User: How can a binder cover a patch of exposed hydrophobic side chains while also satisfying the charged residues, mostly arginines, around its rim? My target is the molybdopterin synthase sulfur carrier subunit from Planctomycetota, and my binder is a nanobody.

Target: MEVQVRLFAGFREGRFNRRAVEVPDGSCLGDLFEQLDLPKGRATIRMVNGRHAELDCPLAADDVVAIFPAIAGG

Starting nanobody: QVQLVESGGGLVQAGGSLRLSCAASGSGFSIDLMGWYRQAPGKQRDFLAVIDLDGDRYYADSVKGRFTISRDNAKNTAYLQMNSLKVEDTAVYYCAALVLRPRLKVYWGQGTQVTVSS

Modelled complex:
Amino acid sequence: MEVQVRLFAGFREGRFNRRAVEVPDGSCLGDLFEQLDLPKGRATIRMVNGRHAELDCPLAADDVVAIFPAIAGG
Amino acid sequence: QVQLVESGGGLVQAGGSLRLSCAASGSGFSIDLMGWYRQAPGKQRDFLAVIDLDGDRYYADSVKGRFTISRDNAKNTAYLQMNSLKVEDTAVYYCAALVLRPRLKVYWGQGTQVTVSS
Repeated sequence: MEVQVRLFAGFREGRFNRRAVEVPDGSCLGDLFEQLDLPKGRATIRMVNGRHAELDCPLAADDVVAIFPAIAGG
Repeated sequence: QVQLVESGGGLVQAGGSLRLSCAASGSGFSIDLMGWYRQAPGKQRDFLAVIDLDGDRYYADSVKGRFTISRDNAKNTAYLQMNSLKVEDTAVYYCAALVLRPRLKVYWGQGTQVTVSS
């Protein structure tokens, strides 16, 4: 299945700004992070379809995933 | 050091509109992301929108279609156009700016109150 991935700020460096990314059916957000070699720490904001999501969030085809640095510390 | 000053908050009736501004000042930096957040009493600070240097935007689902973020890079200023306001939009609205170089750092404004009356 394909998901639409949008990276912001330093996450773009060595990667991309926007890309349709192929993931196995049944993948979760954490699997996408591993596939893209993205850091999983709390300094990262993860959004799926405009809502905050945890790494165990299941993905569906055409989901929009946005990833940017945590602006509210902590 | 970057300093952020929000303006444009106030009291507005439900269904109304407000435009918030966030002016960044300082020297020796380039702001990569600018964003808007809000915090209602007793709640956590919620993400609303971000915009990068190239004008690429992302919105929280709760405000998509009603709020529009924009920026003027020459003025180091971000804007939040808020339309179709609801009582539930009542909060302190914060601007944030992210500087990547020489080191990643986030700056916050002091906040501006938005109150939506029914």

Advisor: All structures and outcomes here are computed predictions, untested by experiment. Numbering is sequential along each chain, with no antibody scheme.

The nanobody initially covers target F8, M47 and F68 with CDR1, CDR2 and framework residues, while CDR3 lies against target P69 and I71. Its aspartates pair with target R6, R12, R18 and R51.

User: Does binding survive V50→W in the nanobody intact?

Advisor: V50, in CDR2, rests against target F68. With tryptophan, predicted binding weakens sharply. The variant has no reliable pose, so crowding by the large ring is only an inference. The starting design remains the baseline.

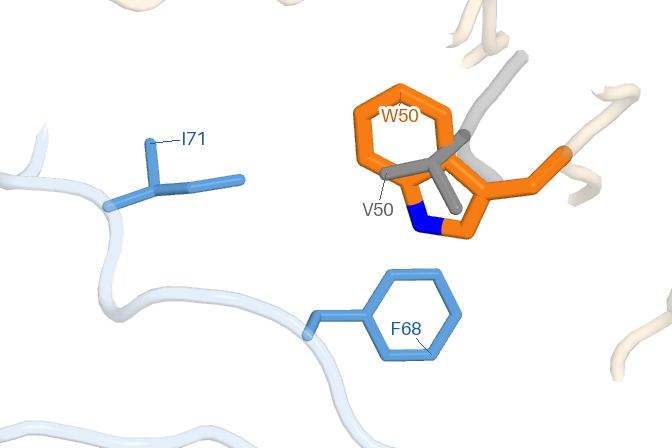
V50→W is shown near target F68 and I71, with the old side chain gray, the new one orange and target residues blue. Here and below, any dashes link polar atoms that lie close in one sampled model; the text follows the consensus of the predictions, so the two can differ.

User: I'm worried V106→G might wreck binding. Should I be?

Advisor: V106, in CDR3, leans on target I71, yet this replacement is predicted to enhance binding. Glycine only grazes target I71 and A72, while binder Y37 loses contact with target I71, and binder L100 with target G10. Lost contacts don't explain a gain, though the target's tail may need room. G106 joins the baseline.

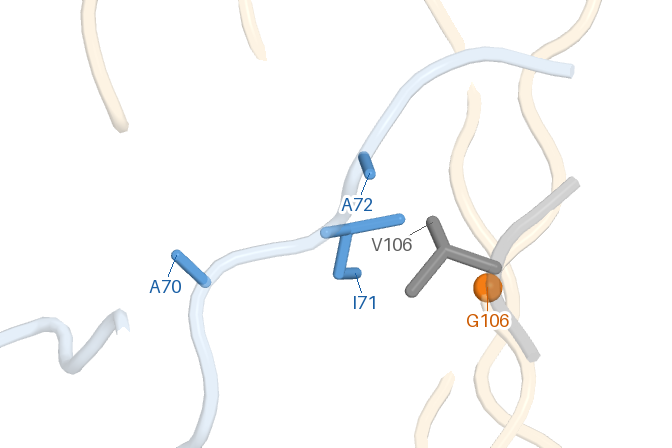
V106→G is shown with target A70, I71 and A72.

User: Might the Y58→W variant be expected to bind more poorly?

Advisor: Y58, in CDR2, touches target R6, F8, M47, G50 and A66, and hydrogen-bonds to that glycine's backbone. Yes, poorer binding is expected. Tryptophan keeps most of the packing and reaches target V64, but loses the hydrogen bond and the target R6 contact. Extra ring surface apparently cannot compensate, so Y58 stays.

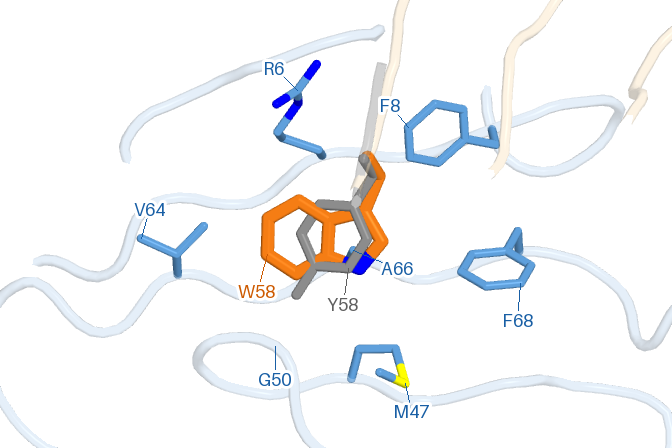
Y58→W is shown with target F8, M47, G50, V64 and A66.

User: Would ordering L33→V give me a better binder than I have now?

Advisor: L33, in CDR1, sits against target F8, and the prediction for valine is a worse binder. It merely brushes target A9, probably being too short to reach the aromatic ring. L33 stays.

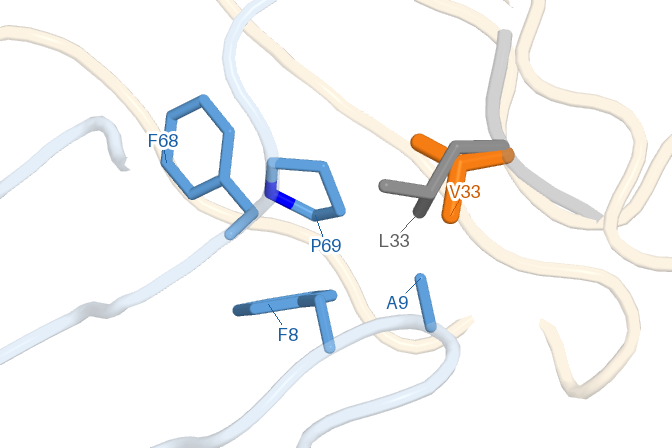
L33→V is shown with target F8, A9, F68 and P69.

User: Is L98→G together with L100→I harmful or helpful?

Advisor: These CDR3 leucines contact target P69 and A9, respectively. Replacing both is harmful, the predictions suggest. G98 hardly reaches target I71, and I100 finds no stable partner. Binder L33 picks up target P69, but binder W108 loses a hydrogen bond to the target A72 backbone. Reduced hydrophobic cover may be responsible, although neither replacement can be blamed separately. Both leucines stay.

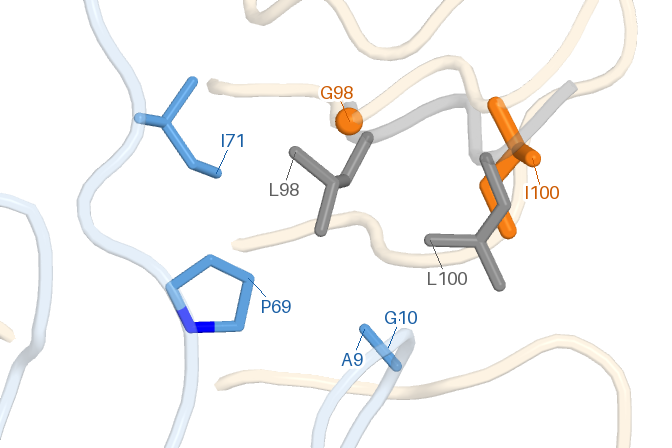
L98→G and L100→I are shown with target A9, G10, P69 and I71.

User: Does binding survive R57→T intact?

Advisor: R57, in CDR2, hydrogen-bonds through its backbone to target R6. Yes, predicted binding is about the same. Threonine keeps that bond, as one might expect of a main-chain interaction. With no clear gain, the baseline retains R57.

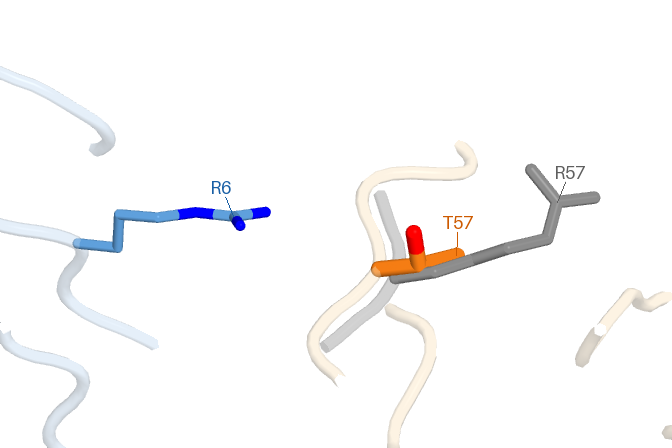
R57→T is shown with target R6.

User: I'm worried L104→R might ruin binding. Should I be?

Advisor: L104, in CDR3, makes only glancing contact with target P69. No, arginine is expected to strengthen binding. It hydrogen-bonds to the target A70 backbone. Elsewhere, binder D52 gains contact with target F8 and a hydrogen bond to the target A9 backbone, and binder D54 forms a salt bridge with target R12. A long hydrogen-bond donor seems more useful here than a loosely placed leucine. R104 enters the baseline.

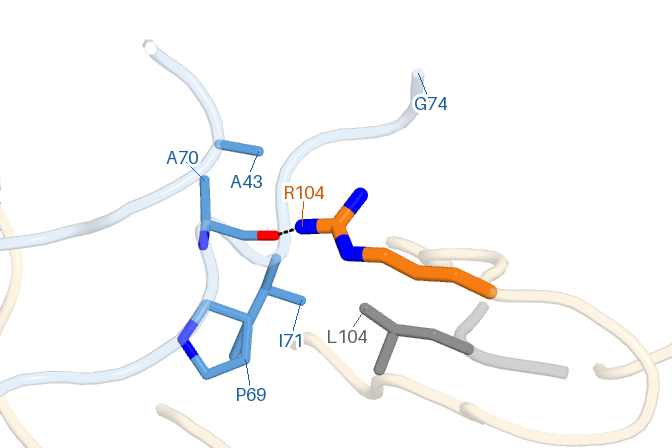
L104→R is shown with target P69, A70 and I71.

User: Might the D52→P variant bind the target more poorly?

Advisor: D52, in CDR2, now touches target F8 and R12, forming a salt bridge with the latter and a hydrogen bond to the target A9 backbone. Yes, poorer binding is expected. Proline keeps only the target F8 contact. Binder D56 gains a backbone hydrogen bond to target R6 but loses target F8 and its bridge to target R12, while binder Y58 loses packing against target G50. The lost polar interactions plausibly matter in this baseline, which keeps D52.

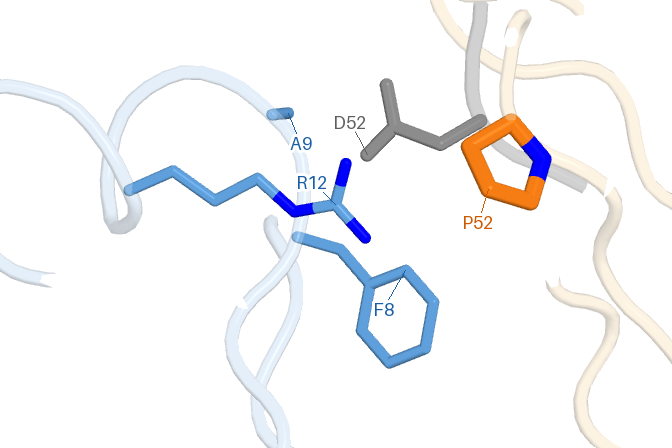
D52→P is shown with target F8, A9 and R12.

User: Would ordering Y58→F get me a better binder?

Advisor: Y58 lies against target F8, M47, G50 and A66, with its hydrogen bond to the glycine's backbone. No, a worse binder is predicted. Phenylalanine preserves the packing and adds target R6, but lacks the hydroxyl for that bond. Binder D52 also loses its bond to target A9 and its packing against target R12. The hydroxyl may help anchor the loop, and Y58 stays.

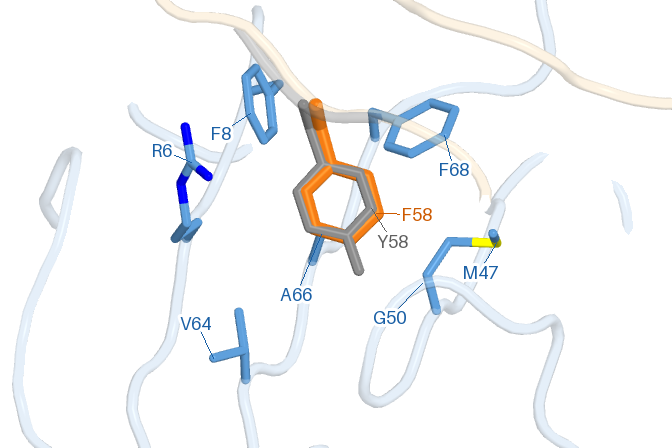
Y58→F is shown with target R6, F8, M47, G50 and A66.

User: Is V50→I harmful or helpful?

Advisor: V50 touches just target F68, and the replacement is computed to be helpful. Isoleucine reaches both target F68 and F8. Its one extra carbon probably fills space beside the two rings without crowding them. I50 is carried forward.

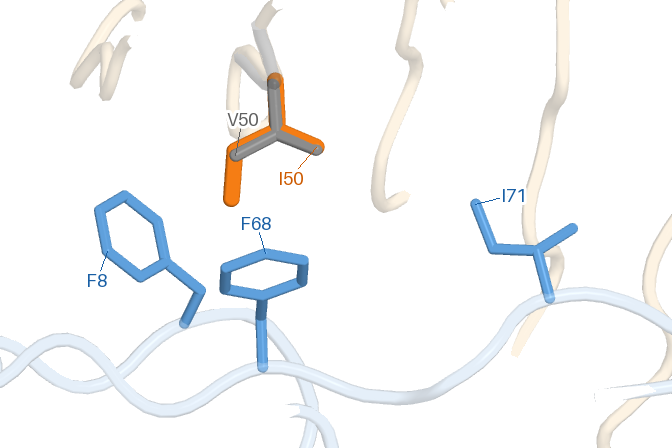
V50→I is shown with target F8, F68 and I71.

User: Does binding come through Y58→M intact?

Advisor: Here Y58 contacts target R6, F8, M47, G50 and A66 and retains its hydrogen bond. No, modelled binding weakens. Methionine touches only target F8 and A66. Like tryptophan and phenylalanine, it loses the bond to target G50, suggesting that this site needs both ring and hydroxyl. The baseline is unchanged.

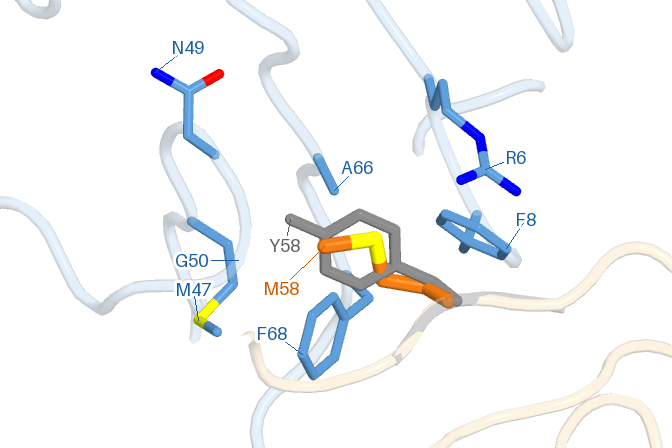
Y58→M is shown with target R6, F8, M47, G50 and A66.

User: Should I worry that G106→L might wreck binding?

Advisor: G106 scarcely meets target I71 and A72. Yes, binding is predicted to worsen greatly. Leucine and binder Y37 both contact target I71, but binder D52 loses its packing against target F8 and R12 and its bond to target A9. Since valine also fares worse than glycine, bulk here may shift the nanobody at CDR2's expense. G106 stays.

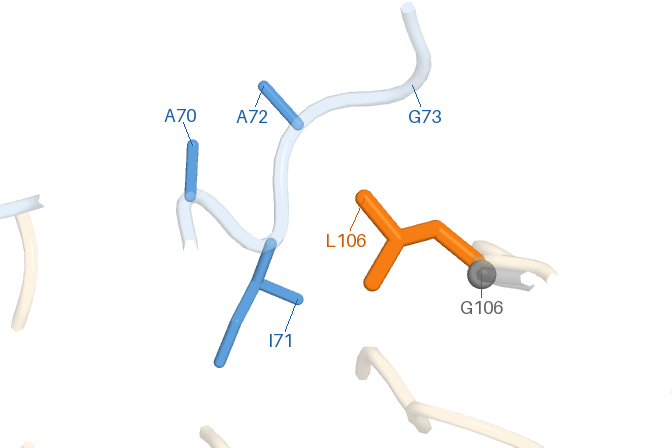
G106→L is shown with target A70, I71, A72 and G73.

User: Might the I50→L variant be expected to bind more poorly?

Advisor: I50 contacts target F8 and F68. No, predicted binding is similar. Leucine touches both rings too, which may be why it serves about as well, even though binder D52 loses packing against target F8 and R12 and its bond to target A9. The baseline keeps I50.

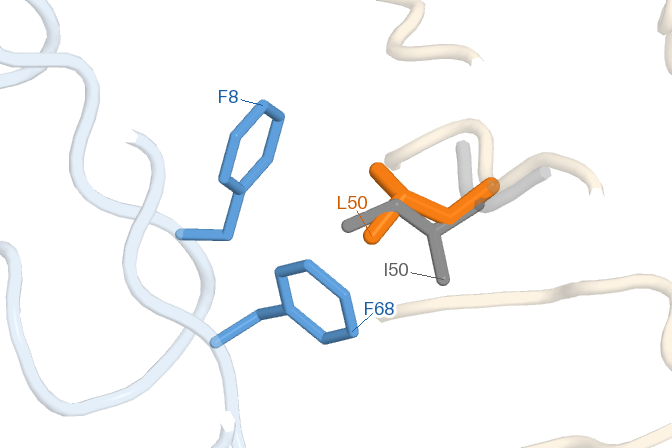
I50→L is shown with target F8 and F68.

User: Would ordering D52→W improve on my current binder?

Advisor: D52 has its contact with target F8, its hydrogen bond to target A9 and its salt bridge to target R12. No, a far worse binder is predicted. Tryptophan lies against target A9 and R12, giving up the phenylalanine contact and both polar interactions. Its bulk probably compounds those losses, so D52 stays.

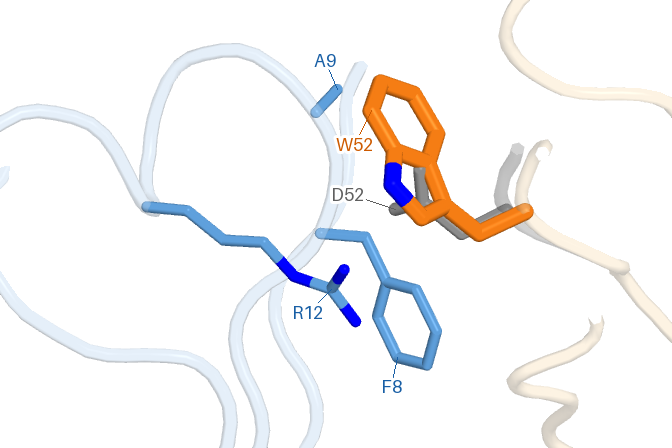
D52→W is shown with target F8, A9 and R12.

User: Is D52→P combined with R57→D harmful or helpful?

Advisor: D52 engages target F8, A9 and R12, while the R57 backbone bonds to target R6. The pair is predicted to be helpful. P52 rests against target F8 and R12, and D57 keeps the backbone bond. Binder D56 gains its own backbone bond to target R6, losing target F8 and the bridge to target R12.

Exchanging a positive charge for a negative one near these arginines may offset the loss of D52. However, proline alone was unfavorable in a baseline without I50, and D57 is never tried alone, so neither replacement earns separate credit. Both join the baseline.

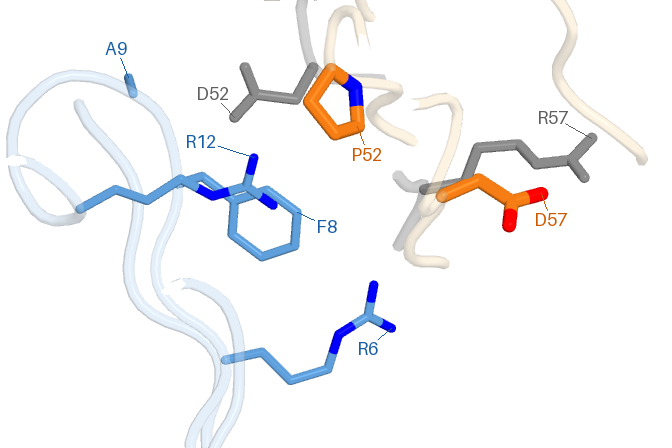
D52→P and R57→D are shown with target R6, F8, A9 and R12.

User: Does binding survive D56→Q intact?

Advisor: D56, in CDR2, forms salt bridges with target R6 and R18, plus its backbone bond to the former. No, predicted binding falls steeply. No dependable pose emerges, so new contacts cannot be assigned, but neutral glutamine cannot form salt bridges, which is the likely cause. D56 stays.

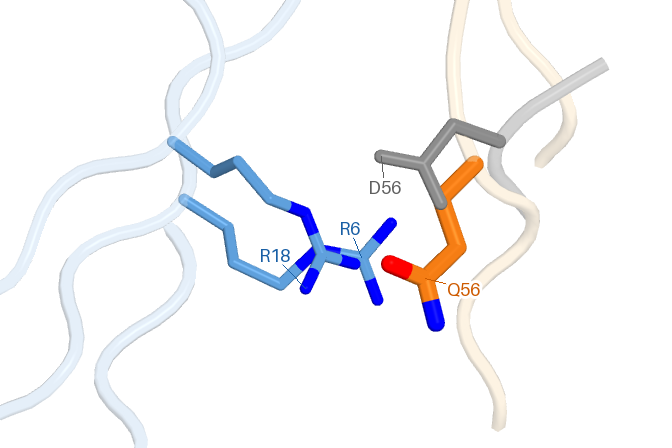
D56→Q is laid onto the baseline's pose beside target R6 and R18.

User: Which design comes out best overall?

Advisor: The one carrying V50→I, D52→P, R57→D, L104→R and V106→G. It is predicted to bind far better than the starting nanobody, with a confidently modelled interface.

Final nanobody: QVQLVESGGGLVQAGGSLRLSCAASGSGFSIDLMGWYRQAPGKQRDFLAIIPLDGDDYYADSVKGRFTISRDNAKNTAYLQMNSLKVEDTAVYYCAALVLRPRRKGYWGQGTQVTVSS

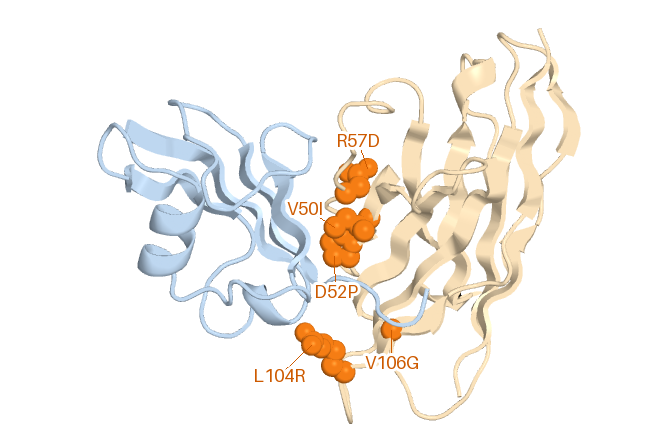
The final complex shows the target in pale blue and the binder in pale orange, with side chains that differ from the start as orange spheres.

User: What does this target want from a binder?

Advisor: The predictions favor closely fitted hydrophobic cover over target F8, M47 and F68, supplied by binder L33, F47, isoleucine or leucine at 50, and Y58, whose hydroxyl reaches the target G50 backbone.

Around that core they favor complementary charges: binder D54 with target R12, binder D61 with target R51, binder R101 with target E13, and binder D56 with target R6 and R18. Of these, only D56 is probed directly. At binder position 52 they support aspartate, or proline in the company of D57 and I50.

Along the target's tail, they favor packing from binder L98 and W108, a hydrogen bond from R104, and glycine at 106. They disfavor tryptophan at binder positions 50 or 52, bulk at 106, shortening L33, replacing Y58, neutralizing D56, and giving up L98 and L100 together.